Target, the DNA-binding protein YbaB from Actinopolymorpha: MSTDEYEKLLKAASSQLEAVQAATAKLGSIEGAGETADGRVRVRVISGAVRALEIDPRAMRMASEDLAAAVLEAIQLATDDANRKMAEIFEMVAPGAGASITGLGDPTKASESPDSIQASIDGIIESLQRGFREGL

Starting design, a 72-residue minibinder: NLYALLNFILKKQQKKNLRKIARKIERRLRELEDDDDDDDDDDDDDEEEKKKMIKTAKAALRFIKAQLDQID

Backbone model:
């Protein structure tokens, strides 16, 4: 390798590091929101975890089974919103990964089999490595 | 938890790519050092250029290894 080839490799490695650090920070700051019961039940998901649950006092008039269902649905909506935002961020560093990420985040899909999960993970890895090559 | 999975994938693949680059530099460095005996008949300009390439490769390898240590 010439001196210019080493400099190109180092610049590409630094750019990859910066892009990964930015993506990691953005993923950590994503907030998903979900609400049910006409806005009386609200959930926020941050960094993959439920961080807030707000129940309007007017929701306490609901039957307990209806309130529980509303909370569970709000959690799912907030999780779906966070997952959609994460797929958008990851797409910036791994063009083409979004469909695989969306499939992993949807618990209602038949794609929950071990083979289907592995295929989605492999697709994400391939898209990410392609993004690294194009930035190198 | 999708957040944890994506973060893990991102870091792991970054490390893998940096290790691949380090192996390329190490292979080239070994080639340069192994050819010194065959190049004893080279003029002084060629020997100085070879020494500069070895120095550059070693600096590049140090940089890549430092980056690998920071990922975690």
């Amino acid at each position: 390798m010439s001196t210019d080839e080493y400099e190109k490799l180092l610049k590409a490695a630094s750019s990859q590091l910066e892009a990964v650090q930015a993506a990691t920070a953005k993923l950590g700051s994503i907030e998903g929101a979900g609400e049910t019961a006409d806005g009386r039940v609200r959930v926020r998901v941050i960094s993959g975890a439920v961080r807030a649950l707000e129940i309007d006092p007017r929701a306490m008039r609901m039957a307990s089974e209806d309130l529980a269902a509303a909370v569970l649905e709000a959690i799912q909506l907030a999780t779906d919103d966070a997952n959609r935002k994460m797929a958008e961020i990851f797409e910036m560093v791994a063009p083409g990964a979004g469909a695989s990420i969306t499939g992993l985040g949807d618990p209602t899909k038949a794609s929950e089999s071990p083979d289907s999960i592995q295929a989605s993970i492999d697709g994400i890895i391939e898209s990410l490595q392609r993004g690294f090559r194009e930035g190198l | 938890n999708l957040y944890a999975l994506l973060n893990f994938i991102l870091k792991k693949q970054q490390k893998k790519n940096l290790r691949k680059i380090a192996r390329k530099i190490e292979r080239r460095l070994r080639e340069l050092e192994d050819d010194d005996d065959d190049d004893d008949d080279d003029d002084d300009d060629d020997e100085e250029e070879k020494k500069k390439m070895i120095k550059t490769a070693k600096a590049a390898l140090r940089f890549i290894k430092a980056q690998l240590d920071q990922i975690d």

The site was largely hydrophobic and helical. The binder's first helix laid L2, L6 and L10 against a surface including target M86, F90, I101 and L128, while its second helix covered target Y6, L10 and L17. All structures and binding effects here were computed, and none was measured. Mutations always refer to the binder.

When L2Y/Y3M/A60L was introduced into the starting design, predicted binding was greatly weakened. Binder L2 had rested on target N83, M86 and I101, Y3 on target L27, G28 and S47, and A60 on target L10. The mutant had no reliable pose to show which mutation mattered.

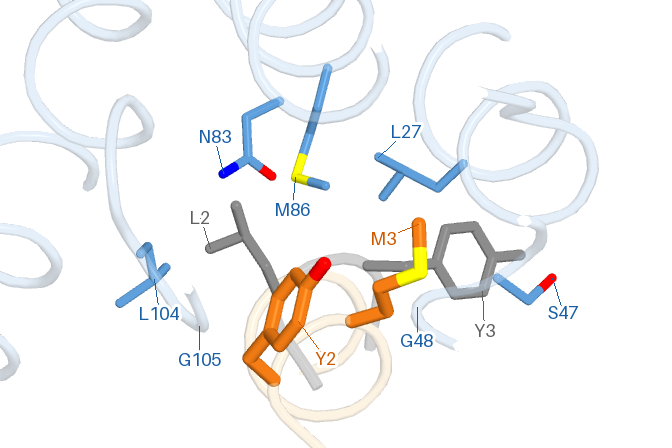
Y3M and L2Y near target L27, S47, N83 and M86, with old side chains gray, new ones orange and target residues blue. Each close-up shows one of several predicted models, with close polar atoms joined by dashes; the text counts only contacts that most of the models share.

With Q14L/F63W, the binder was expected to bind more avidly. Leucine kept the glutamine's contacts with target L17 and V20 and added Q16, plausibly suiting that greasy patch better than an amide. On the second helix, tryptophan reached beyond target L10 to A13 and S14. Either could have driven the gain, and the pair became the incumbent.

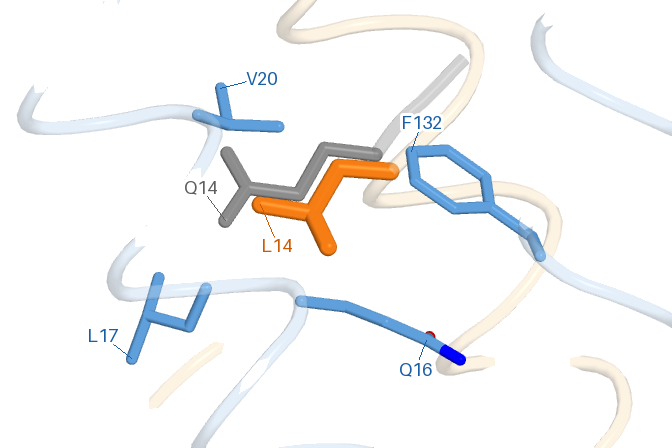
Q14L beside target Q16, L17 and V20.

Y3F/L6A/L10F strongly destabilized the modelled complex. Binder F3 and F10 each touched more target residues than before, but A6 lost target M86 and I101. Hollowing out one position while enlarging its neighbor may have spoiled the fit.

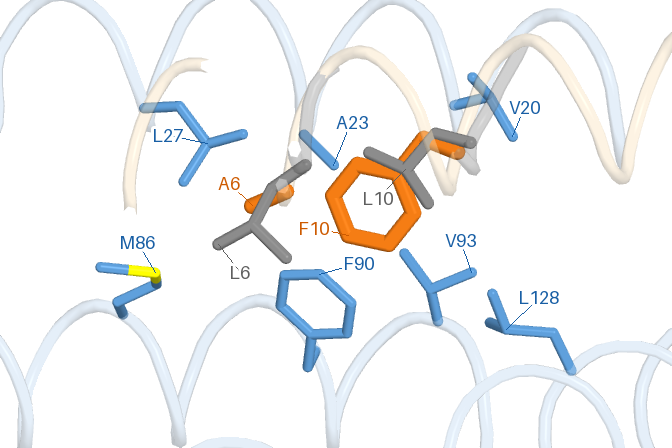
L10F and L6A among target L27, M86, F90 and L128.

If tested, L10V/L14I/N17D should come out far behind the incumbent. No dependable pose emerged. It put β-branched residues, which favor helices less than leucine, at two packing positions, and a charge where binder N17 had hydrogen-bonded to target Q16.

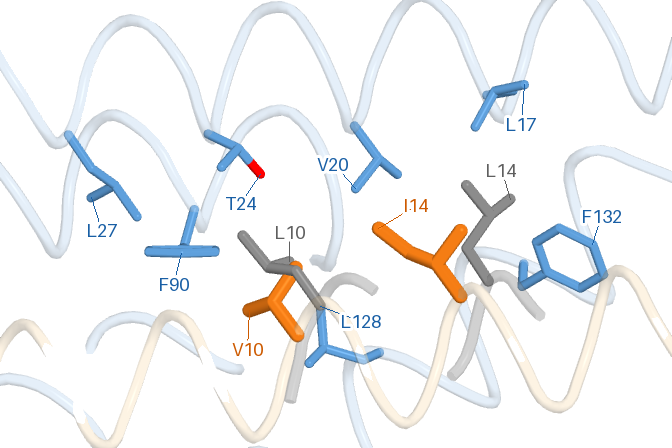
L10V and L14I near target L17, V20, F90 and L128.

The L6I/L10Y/M53N mutant was a much weaker predicted binder than the incumbent, with no trustworthy placement. Binder M53 had only grazed the target's N-terminus, so I suspected the two leucines, which had both sat on target F90.

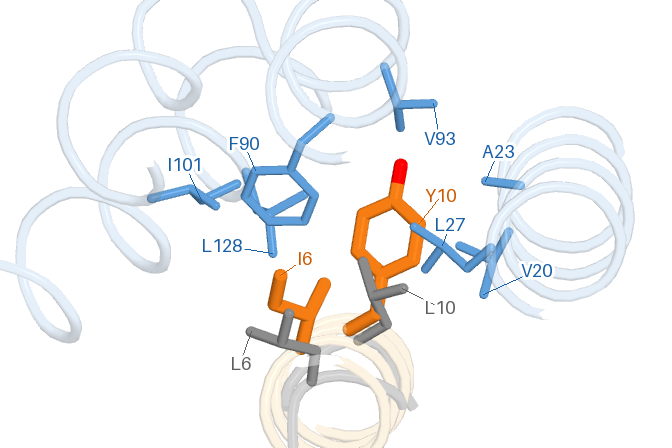
L10Y and L6I near target F90, V93, I101 and L128.

When Q13I/I21V went into the incumbent, predicted binding was weakened. Binder I13 packed on target I125, L128, Q129 and F132 but gave up the glutamine's hydrogen bond to Q129. Binder V21 traded target L136 for L9. The added hydrophobic contact apparently did not cover the cost.

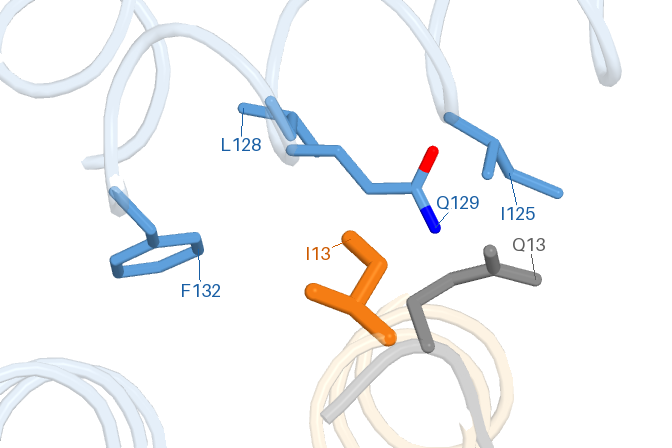
Q13I against target I125, L128, Q129 and F132.

With L2N/L6F/L32T, the binder was expected to bind less avidly. Binder N2 exchanged packing on target M86 and L104 for a hydrogen bond to N83, perhaps a poor trade at a nonpolar surface. Binder F6 kept the leucine's partners, and position 32 stayed peripheral.

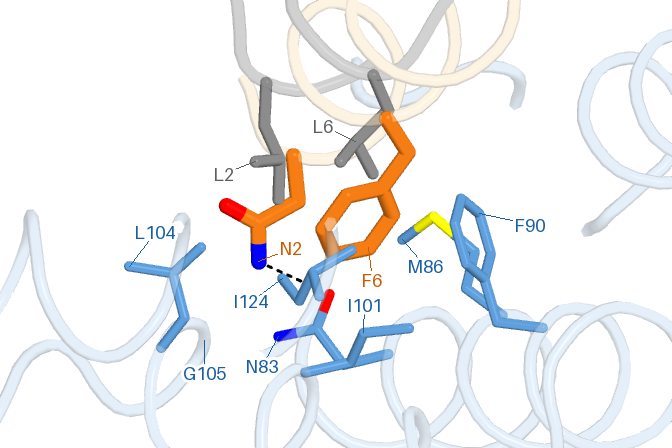
L6F and L2N near target N83, M86, F90 and L104.

L10V/R28K severely destabilized the predicted complex, leaving its pose uncertain. The lysine was a conservative replacement for an arginine touching only target M1. The likelier cause was valine, shorter than the leucine that had reached target F90, V93 and L128.

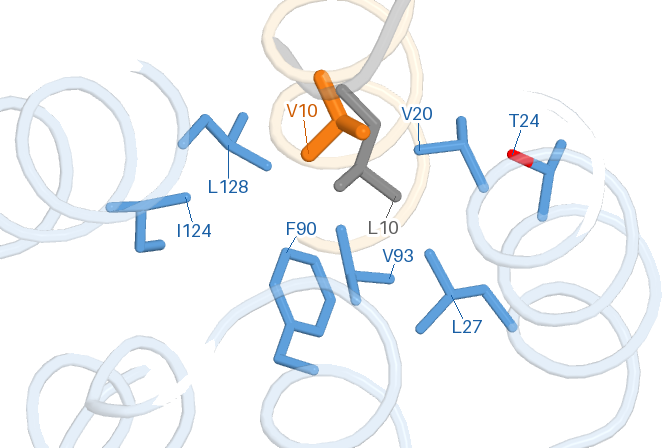
L10V near target F90, V93 and L128.

If tested, N7Q/I25L should come out about level with the incumbent. The longer binder Q7 hydrogen-bonded to the backbone of target T24 and reached L27, while binder L25 stayed on target Y6. The new bond brought no evident net gain, and the incumbent stayed.

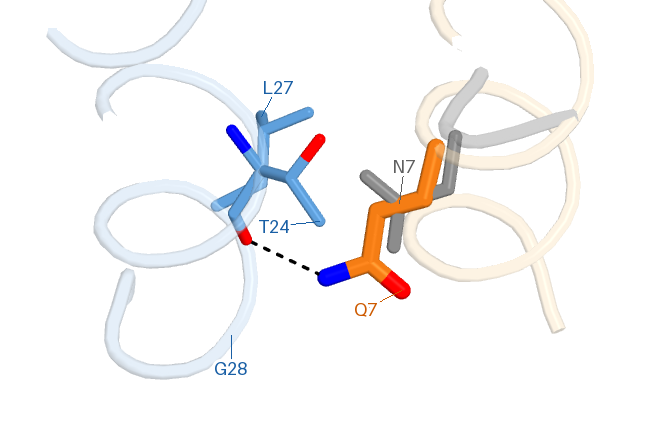
N7Q beside target T24 and L27.

The K11L/K16Q/T56L mutant was a roughly equivalent binder in the prediction and was not kept. Binder L11 settled onto target T24, and L56 added target T3 to its Y6 contact. Position 16 still only brushed target Q129. Extra grease at these edges seemed to offer little.

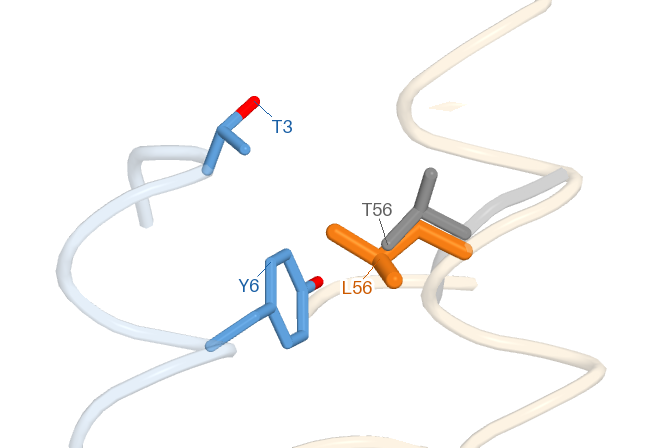
T56L beside target T3 and Y6.

When R28I/A57G/A60L was introduced, predicted binding improved, giving a new incumbent. Binder I28 and L60 both gained target Y6 while keeping target M1 and L10, respectively, and G57 largely withdrew from that ring. I inferred that the tyrosine was better enclosed, with glycine possibly making room. A60L had also been in the first mutant, so it was not harmful in every setting.

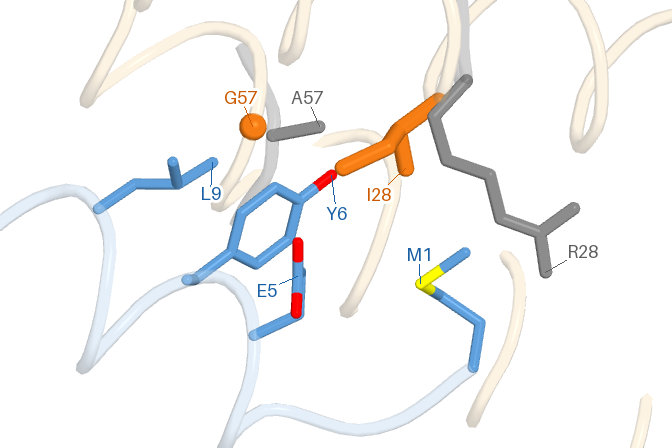
R28I and A57G around target M1, E5, Y6 and L9.

With Y3P/Q13A/M53E, the binder was expected to bind more avidly, and all three were carried forward. Binder P3, in the first helical turn where proline is tolerated, kept target S47 and swapped L27 for M86. Binder A13 lost the hydrogen bond to target Q129 but touched I125, L128 and F132, perhaps letting the helix sit closer. Binder E53 shed some packing, hydrogen-bonded to target S2 and kept its backbone bond to target Y6.

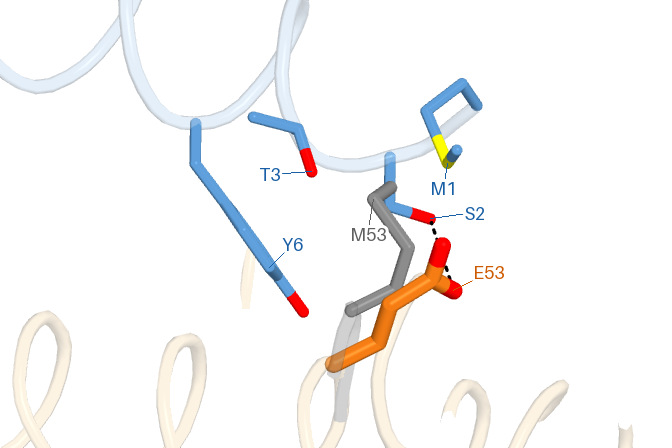
M53E near target M1, S2, T3 and Y6.

N7H/L10H/A13V greatly destabilized the modelled complex. Binder H7 touched target T24, H10 put a polar ring against target V20, A23 and F90 while losing V93, and V13 traded target F132 for Q129. Burying histidine among nonpolar side chains was a plausible penalty, as was crowding at position 13.

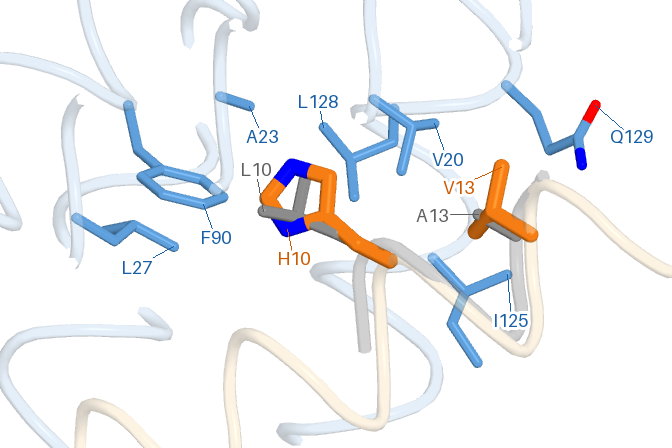
L10H and A13V near target V20, F90, I125 and L128.

If tested, A13V/N17F/L18N should fall far behind the incumbent. Its pose was unresolved, but phenylalanine could not reproduce binder N17's hydrogen bonds to target Q16 and Q129. Asparagine also made position 18 polar where leucine had covered target A13 and L17.

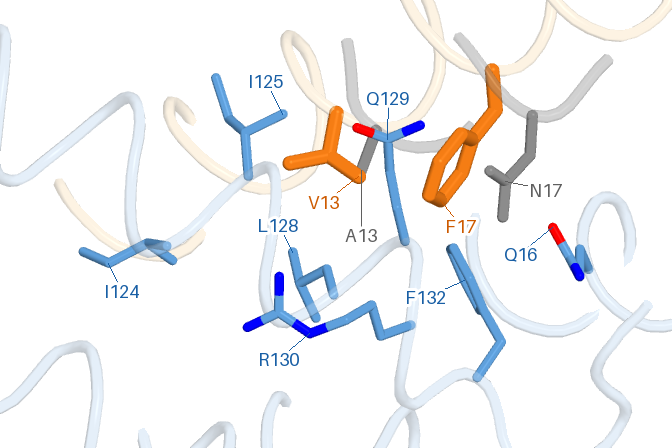
N17F and A13V laid onto the earlier design's pose, near target Q16, L128, Q129 and F132.

The L6V/K16R/E53S mutant was a weaker predicted binder than the incumbent. Binder V6 met the same target residues as leucine, though possibly less snugly, and R16 added target I125. The short S53 lost the hydrogen bond to target S2, which may also have counted.

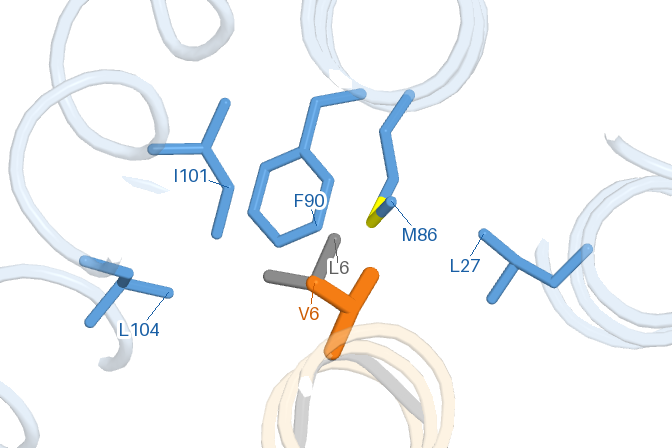
L6V among target L27, M86, F90 and I101.

When L14I/L18F/Q67M was introduced, predicted binding was weakened. All three positions lost or loosened contact with target L17, although binder I14 picked up target F132 and F18 kept target A13. Uncovering that leucine was a reasonable explanation.

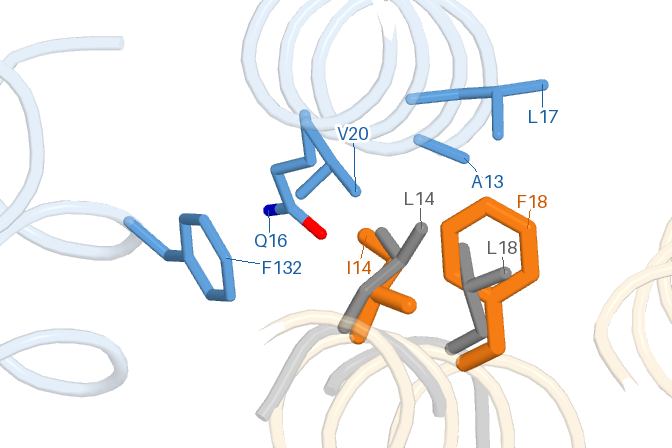
L14I and L18F around target A13, Q16, L17 and V20.

With A13N/E53Q, the binder was expected to bind less avidly. Binder N13 hydrogen-bonded to target Q129 but lost I125 and F132, and binder N17 lost its bond to the backbone of target Q129. The side-chain bond from binder Q53 went to target T3 instead of S2. The new polar contacts apparently did not replace what was lost.

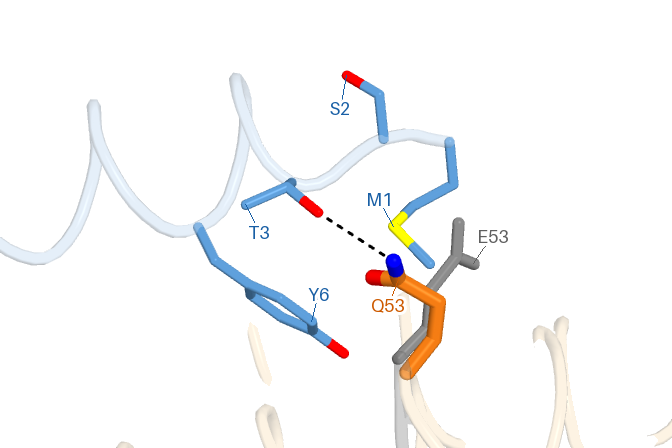
E53Q near target S2, T3 and Y6.

The best design was therefore the Y3P/Q13A/M53E mutant, which also carried Q14L/F63W and R28I/A57G/A60L. It had a confidently modelled interface and was predicted to bind far better than the start.

Final design: NLPALLNFILKKALKKNLRKIARKIERILRELEDDDDDDDDDDDDDEEEKKKEIKTGKALLRWIKAQLDQID

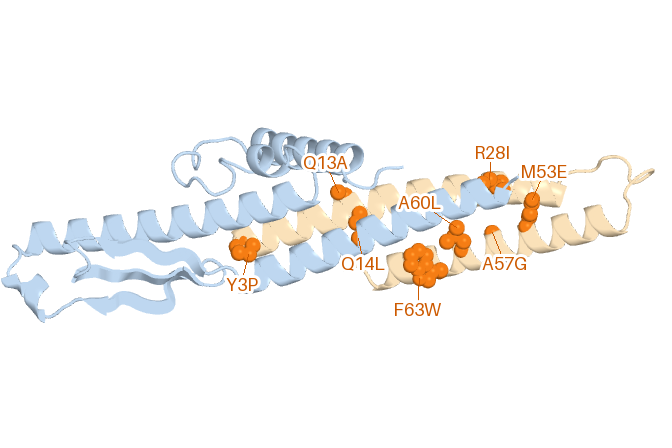
The final complex, target pale blue and binder pale orange, with side chains that differ from the start as orange spheres.

Since mutations always came in groups, the preferences at single positions were inferences. The predictions favored leucine at binder positions 6 and 10, against the hydrophobic surface around target F90, and at 2, against target M86 and L104. They favored a small alanine at 13 facing target I125, L128 and F132, and asparagine at 17 bonding to target Q16 and Q129. Target L17 was best covered by binder L14, L18, W63 and Q67, and target Y6 by binder I28 and L60, with G57 alongside. Proline at 3 and glutamate at 53, bonded to target S2, completed the preferred set.

The predictions argued against replacing binder L6 or L10 with smaller, β-branched or aromatic residues, putting isoleucine at 14, enlarging A13, or removing the amide at 17. Extra contacts at binder positions 7, 11 and 56 brought no evident benefit.